# Tuning a nanobody against an MBL fold metallo-hydrolase

The starting design is a nanobody (VHH) that sets all three CDR loops against a loop-rich surface of its target, an MBL fold metallo-hydrolase from Gammaproteobacteria.

Target: MRLVLCLMTVFMSASTFSQTSIPKMSAENGYIEPFKMFDNVYYIGDKWVSSYAIDTSSGLVIIDTLDFPYSKWIPKNLQKLGLGDKAVSYIIVTHGHSDHVGGVEFLQSIYNSKVIMTEKGLELTKKQSEKSKGENTFMPPKVFKFAEDESEVLLGDT

Starting design: QVQLQESGGGLVQPGGSLRLSCTASESSDGILVMGWYRQISGKERELVARIISRDGSTDYSDSVKGRFTITRDNTKNTVYLQMNSLKRGDTAVYYCNAIVSSYGGRYDIWGQGTQVTVSS

Predicted complex (target, then binder):
């Protein structure tokens, strides 16, 4: 009820929340429970941004990574699908805009995955990374292999 | 860094039609949602229509369903709001809105607004 008192104490911690917090997994934030789409393909994205996992004999392949910090949902979504103990062998990025690429370095740091993207995608990623600041800072990934176009990226691991 | 440019407002008689357009500037930012809100004088801004980039799905407020249609031209980063069967109650400032992903975060971007006036 005392708004002034709450503002003084709670708000000194606001920047700390932004640096380490996973976004609340709520419909308001666009969260969707992960689900199996068909066969070995799973949806692990949210309401606005697509991301997929493909369960292969050589480990998981993640296609697109959400924007950071929403990409922190991806490990939890894999756990909810019963895929949490599987290696993530590849991350394929179909586009260099932050909603597709923003989590790639984060996920690579966790899973040590091989990243596949186009050269144009990497150029866009570098532009986004240069603009990133503060707790939302991200770095370009270490790219394992360049694909010639985005359709080849989507097809190259089946 | 995304900027929105609106056009198409104006004065129209009840029962008439207008088409609004909104173009997003080219950017490395991800555009997640584009749409339209309106502010009727003395009221809070309210959703009119939006289109989600991921799958093209649309949301409309109940007050405009069946009369307004939102569409997107992906090649031009442009959304259109076709407003048919306009009523005096549709008089408002219409704002283009986008939800964008930038710097690893998400935020709203707004156009400057365009006046739509339905009057005889």
């Amino acid at each position: 009820m005392r708004l002034v008192l709450c503002l003084m104490t709670v708000f000194m911690s606001a920047s700390t929340f932004s640096q380490t917090s996973i976004p609340k997994m709520s419909a308001e934030n666009g969260y969707i429970e992960p689900f199996k789409m068909f066969d070995n393909v799973y949806y692990i994205g949210d309401k606005w941004v697509s991301s997929y996992a493909i369960d292969t004999s050589s480990g998981l392949v993640i296609i697109d990574t959400l924007d950071f910090p929403y990409s922190k949902w991806i490990p939890k979504n894999l756990q909810k699908l019963g895929l949490g103990d599987k290696a993530v062998s590849y991350i394929i990025v179909t586009h260099g805009h932050s909603d597709h690429v923003g989590g790639v370095e984060f996920l690579q740091s966790i899973y040590n995955s091989k990243v596949i993207m186009t050269e144009k995608g990497l150029e866009l990623t570098k532009k986004q990374s240069e603009k990133s600041k503060g707790e939302n800072t991200f770095m370009p990934p270490k790219v394992f292999k360049f694909a010639e176009d985005e359709s080849e990226v989507l097809l190259g691991d089946t | 860094q995304v900027q929105l440019q609106e056009s198409g407002g104006g004065l129209v008689q009840p029962g008439g039609s207008l088409r609004l357009s909104c173009t997003a500037s080219e950017s490395s930012d991800g555009i997640l949602v584009m749409g339209w809100y309106r502010q009727i004088s003395g009221k809070e801004r309210e959703l009119v229509a939006r289109i989600i980039s991921r799958d093209g799905s649309t949301d409309y407020s109940d007050s405009v369903k069946g009369r307004f249609t939102i569409t997107r031209d992906n090649t031009k980063n442009t959304v259109y709001l076709q407003m048919n069967s306009l009523k005096r109650g549709d008089t408002a400032v219409y704002y283009c809105n986008a939800i964008v992903s930038s710097y690893g975060g998400r935020y709203d971007i707004w156009g400057q607004g365009t006046q739509v006036t339905v009057s005889s």

Numbering runs sequentially along each chain, not by an antibody scheme. The binder's Leu32, Val33, Ile52 and Arg54 gather around target Trp48. In CDR3, Ser101 hydrogen-bonds to target Asp67 and Ser98, Tyr103 rests against target Lys131 and Ser132, and Arg106 forms salt bridges with target Asp46 and Asp67.

Each design makes its swaps in the incumbent, the best design so far. All structures and outcomes here are computed predictions, untested by experiment.

## D29K and L32F

Following D29K and L32F in CDR1, the nanobody is predicted to bind more weakly. In the incumbent, Asp29 only grazes target His97 and Gln128, while Leu32 nestles against target Trp48, Val49 and Asp99. The variant cannot be placed reliably, so the effects of reversed charge and a bulkier ring remain unexplained. Both swaps are dropped.

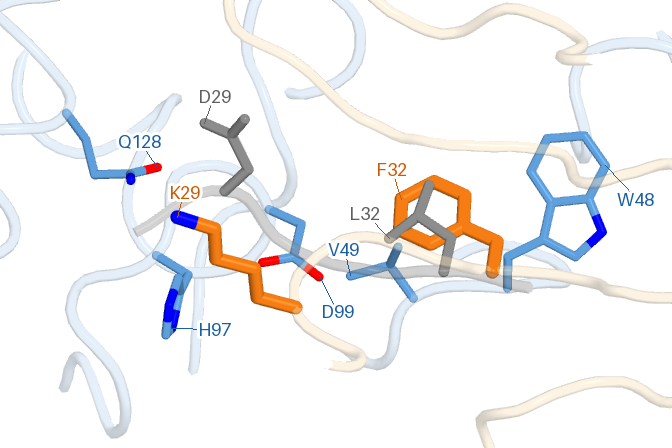
D29K and L32F, with old side chains gray and new ones orange, near target Trp48, Val49, His97, Asp99 and Gln128 in blue. Each close-up shows one of several predicted models, with close polar atoms joined by dashes; the description keeps to bonds found in a majority of the models.

## I52T

With I52T applied in CDR2, predicted binding is roughly maintained. Threonine lies against target Trp48 as isoleucine does, suggesting that a smaller, more polar branched side chain can serve here. The incumbent keeps Ile52.

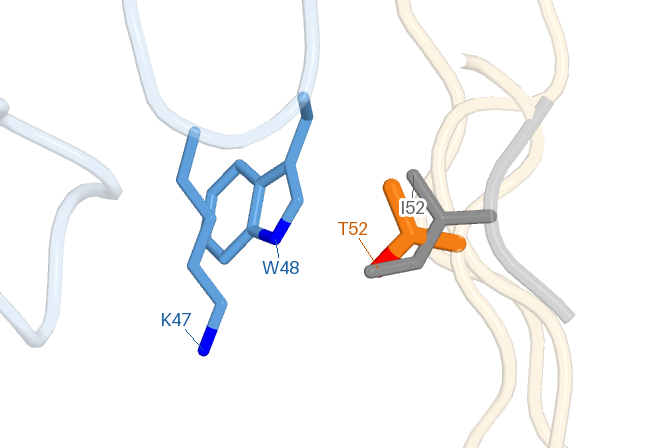
I52T beside target Lys47 and Trp48.

## Y103G

If Y103G is engineered into CDR3, the target is expected to find the nanobody a tighter partner. The ring's packing on target Lys131 and Ser132 gives way to hydrogen bonds from the glycine backbone to target Gln128 and the Ser132 backbone. Target Lys131 gains a salt bridge with binder Asp29 and a hydrogen bond with binder Ser102, and binder Arg54 bonds to target Tyr43.

Removing the side chain probably lets the loop approach closely enough to use its main chain. This design becomes the incumbent.

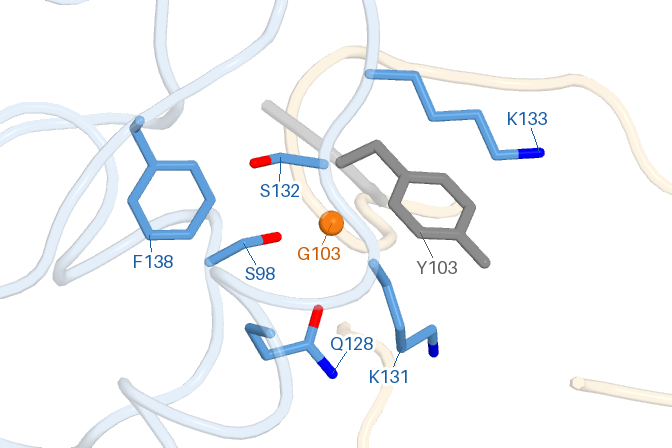
Y103G among target Gln128, Lys131, Ser132 and Lys133.

## G103D

Assessed for binding, the G103D variant is predicted to hold the target far less strongly than the incumbent. Aspartate leans on target Lys131 but gives up glycine's backbone hydrogen bonds, and binder Asp29 loses its salt bridge to that lysine. A nearby opposite charge apparently cannot repay the lost fit. Gly103 stays.

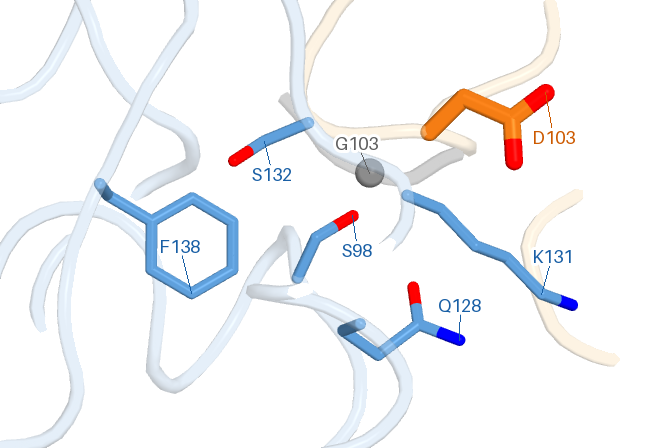
G103D near target Gln128, Lys131 and Ser132.

## R54N and S101N

Following R54N in CDR2 and S101N in CDR3, modelled binding is much weaker. The incumbent's Arg54 lies along target Trp48, Val49 and Ser50, hydrogen-bonding to target Tyr43 and the Lys47 backbone. Its Ser101 bonds to target Ser98 and the Asp99 backbone. Asparagine may be too short for the first site or too large for the second, but no dependable pose emerges to check either idea. Neither swap is kept.

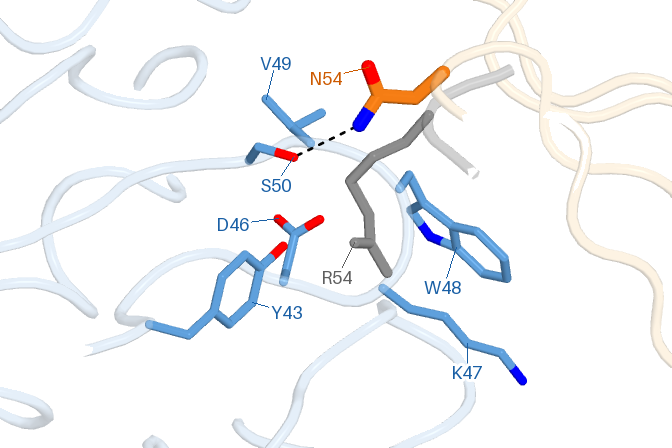
R54N beside target Tyr43, Lys47, Trp48, Val49 and Ser50.

## G104L

With G104L applied in CDR3, computed binding is reduced. Glycine brushes target Phe68, Ser98, Ser132, Asn136 and Phe138, whereas leucine settles on target Lys133. Binder Gly103 gains a backbone bond to that lysine, but binder Ser101 and Ser102 lose their hydrogen bonds to target Asp99 and Lys131, respectively. The loop seems to shift to accommodate the bulk. The incumbent stands.

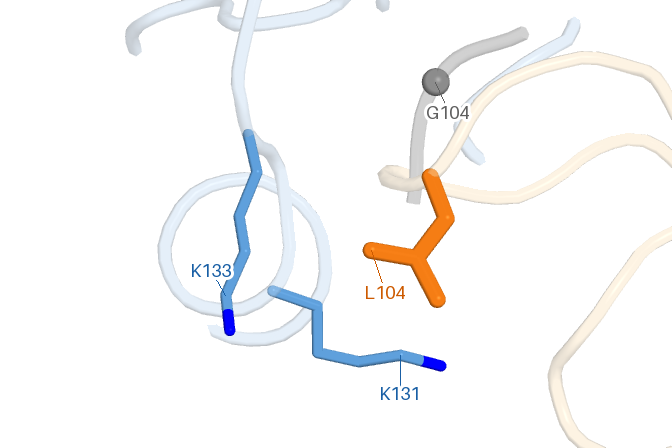
G104L near target Lys131 and Lys133, with the old binder laid onto the new pose.

## R50L

If R50L is built into CDR2, the target is predicted to find a looser partner. Binder Arg50 sits near target Lys47, a pairing of like charges, while leucine makes no lasting contact. Despite relieving that pairing, the swap costs the salt bridge between binder Asp59 and target Lys47, along with hydrogen bonds from binder Arg54 and Ser101. Arg50 may help organize its neighbors, and it is retained.

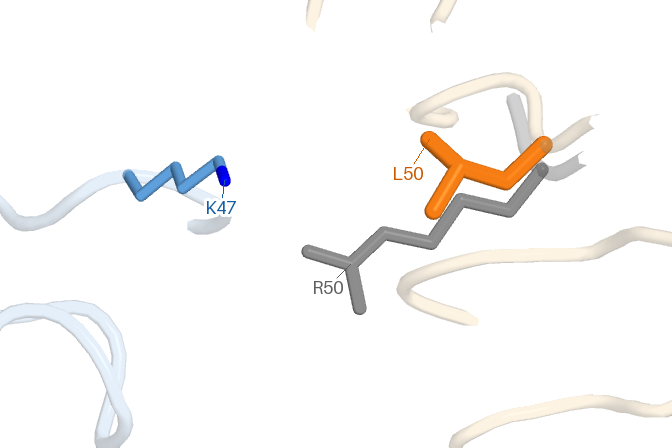
R50L beside target Lys47.

## R54N and I99T

When R54N is assessed together with I99T in CDR3, predicted binding falls below the incumbent's. Asn54 hydrogen-bonds to target Ser50 but lacks arginine's broad packing and its bonds to target Tyr43 and Lys47. Thr99 loses isoleucine's contact with target Trp48. Both swaps thin the packing around that ring, so either could be responsible. Both are discarded.

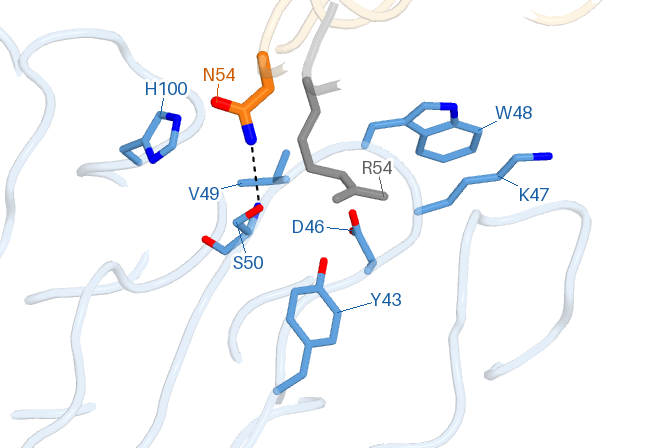
R54N with target Tyr43, Lys47, Trp48 and Ser50.

## G103S

Following G103S, the nanobody is expected to bind far more weakly. No trustworthy pose shows what becomes of glycine's bonds to target Gln128 and Ser132. Since serine is small, the position may lack room for any side chain, or may need backbone angles that glycine adopts most easily. Gly103 remains.

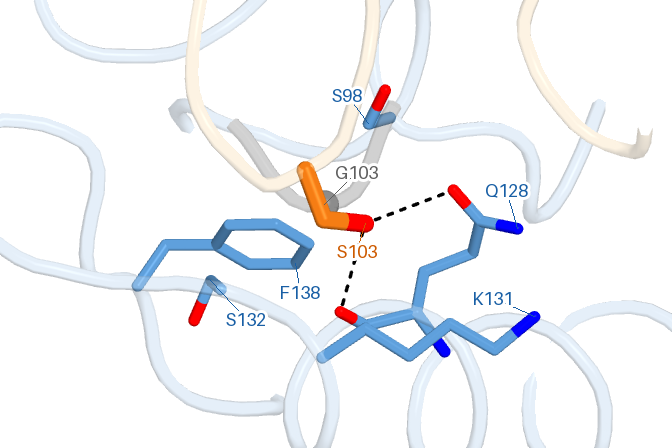
G103S near target Gln128, Lys131 and Ser132.

## R106K

With R106K applied in CDR3, predicted binding is sharply reduced. Arg106 bridges target Asp46 and Asp67, bonds to the target's Asn29 backbone, and lies against target Trp48 and Tyr70. The lysine variant has no reliable placement. Because lysine keeps the charge, the likely missing feature is arginine's flat guanidinium group, which donates hydrogen bonds in several directions. Arg106 is kept.

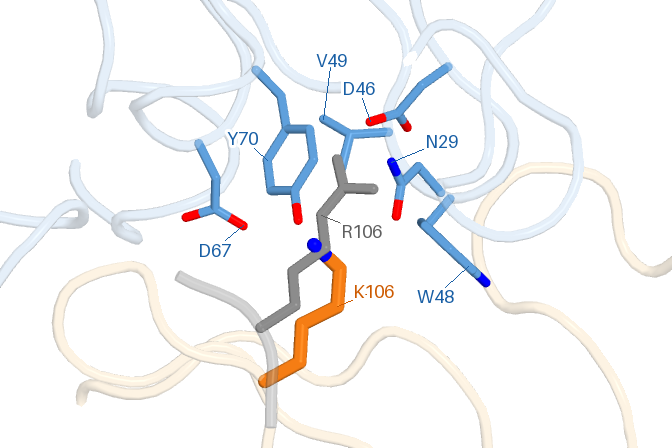
R106K among target Asn29, Asp46, Asp67 and Tyr70.

## G30S and G103Y

If G30S in CDR1 and the reversion G103Y are introduced, the nanobody becomes a looser partner in the model. Ser30 turns a glancing contact with target Asp99 into a hydrogen bond. Tyr103, however, trades glycine's backbone bonds for packing on target Lys131, which loses its links to binder Asp29 and Ser102. The earlier Y103G result points to tyrosine as the cost, while Ser30's own effect is unknown. The incumbent is unchanged.

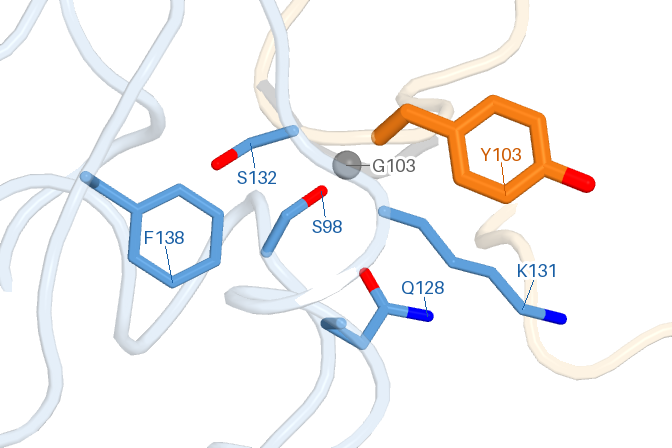
G103Y beside target Gln128, Lys131 and Ser132.

## V33N and S102E

Assessed with V33N in CDR1 and S102E in CDR3, the design is predicted to bind more strongly than the incumbent. Asn33 preserves valine's contact with target Trp48. Where Ser102 hydrogen-bonds to target Lys131, the longer, charged Glu102 forms a salt bridge with it and also bonds to target His97 and Gln128.

Elsewhere, binder Arg50 gains packing on target Trp48, while some contacts lapse, including binder Asp29's salt bridge. Glutamate offers a plausible explanation, but neither swap is tested alone. Both enter the new incumbent.

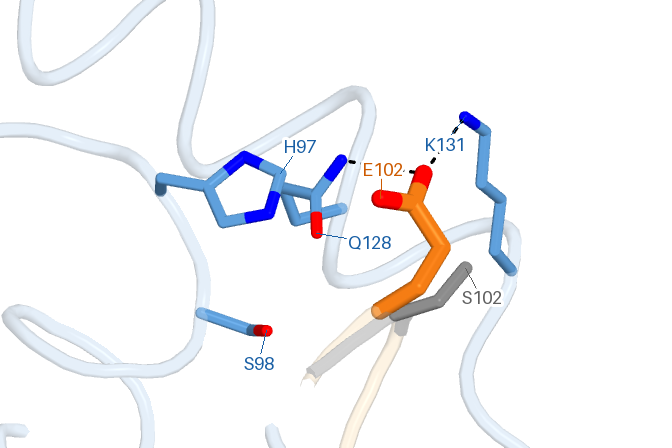
S102E among target His97, Ser98, Gln128 and Lys131.

## G103Q

Following G103Q, computed binding is far weaker. Glutamine merely skims target Lys131, Ser132 and Lys133, and glycine's backbone bond to target Gln128 disappears. Binder Glu102 also loses its hydrogen bonds and salt bridge, suggesting that a side chain here displaces its neighbor. The swap is dropped.

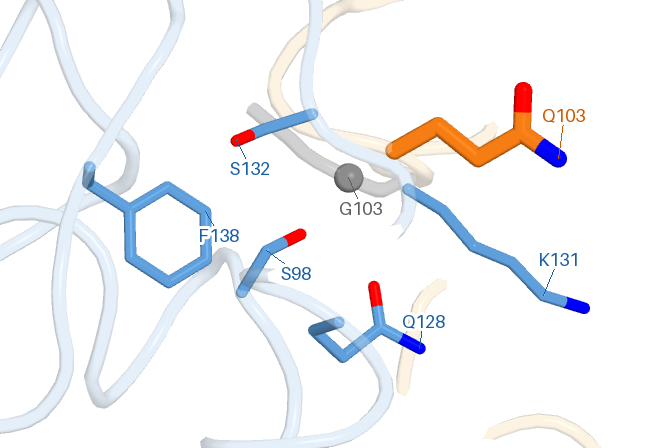
G103Q near target Gln128, Lys131 and Ser132.

## I99L

With I99L applied, predicted binding is enhanced. In this incumbent Ile99 has no persistent target contact, whereas Leu99 reaches target Trp48, and binder Ser101 regains its hydrogen bond to target Asp67. Leucine is the same size but branches farther from the backbone, which probably brings its methyl groups to the ring. This design takes over as incumbent.

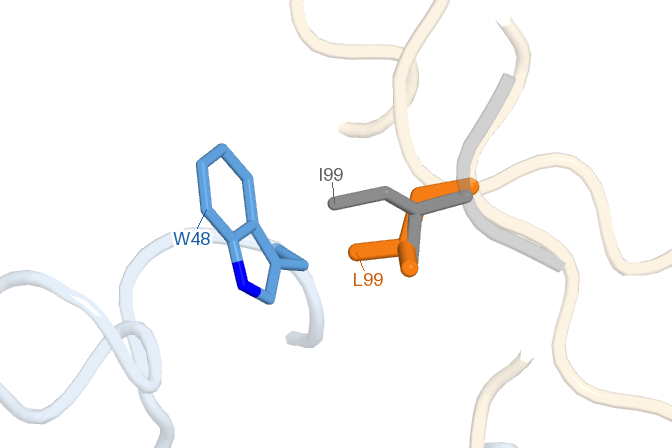
I99L beside target Trp48.

## S101R

If S101R is engineered in, the target is expected to find a much looser partner. Ser101 hydrogen-bonds to target Asp67 and Ser98 and, through its backbone, to target His97. Arginine is probably too large for this polar niche despite the nearby acids, although the variant gives no credible pose to confirm it. Ser101 stays.

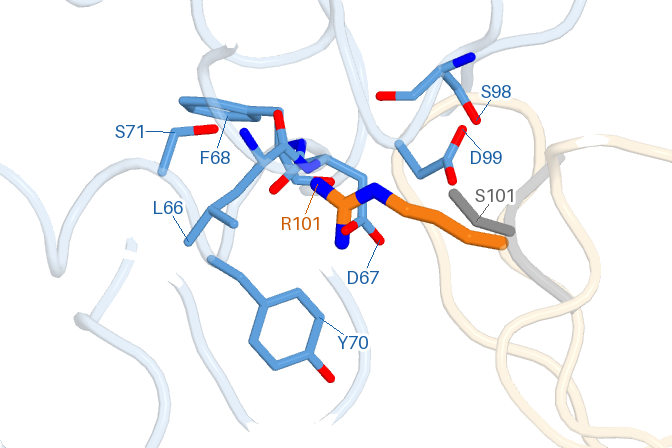
S101R near target Asp67, Ser98 and Asp99, with the variant laid onto the earlier design's pose.

## V33N, I99L, S102E and Y103G together

The best design overall carries these four swaps and is predicted to bind far better than the starting design.

Final design: QVQLQESGGGLVQPGGSLRLSCTASESSDGILNMGWYRQISGKERELVARIISRDGSTDYSDSVKGRFTITRDNTKNTVYLQMNSLKRGDTAVYYCNALVSEGGGRYDIWGQGTQVTVSS

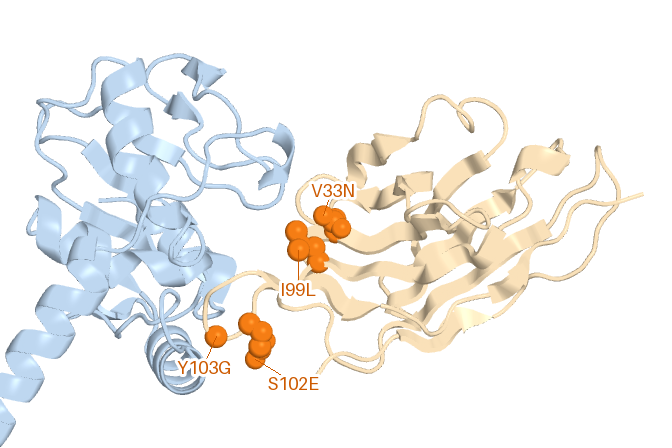
The whole final complex, with the target pale blue, the binder pale orange and side chains that differ from the start as orange spheres.

## What this target wants from a binder

The predictions favor surrounding target Trp48 with binder Leu32, Arg50, Leu99 and the long Arg54. Position 52 accepts isoleucine or threonine. The target's Asp46 and Asp67 are best met by arginine at binder position 106, supported by a small hydrogen-bonding serine at 101. Facing target His97, Gln128 and Lys131, the favored arrangement is binder Glu102, introduced alongside Asn33, followed by glycines that let the CDR3 backbone make its own hydrogen bonds.

The predictions argue most strongly against a side chain at binder position 103, arginine at 101 and lysine at 106. They also disfavor leucine at 104 or 50, even though the latter removes an apparent charge repulsion.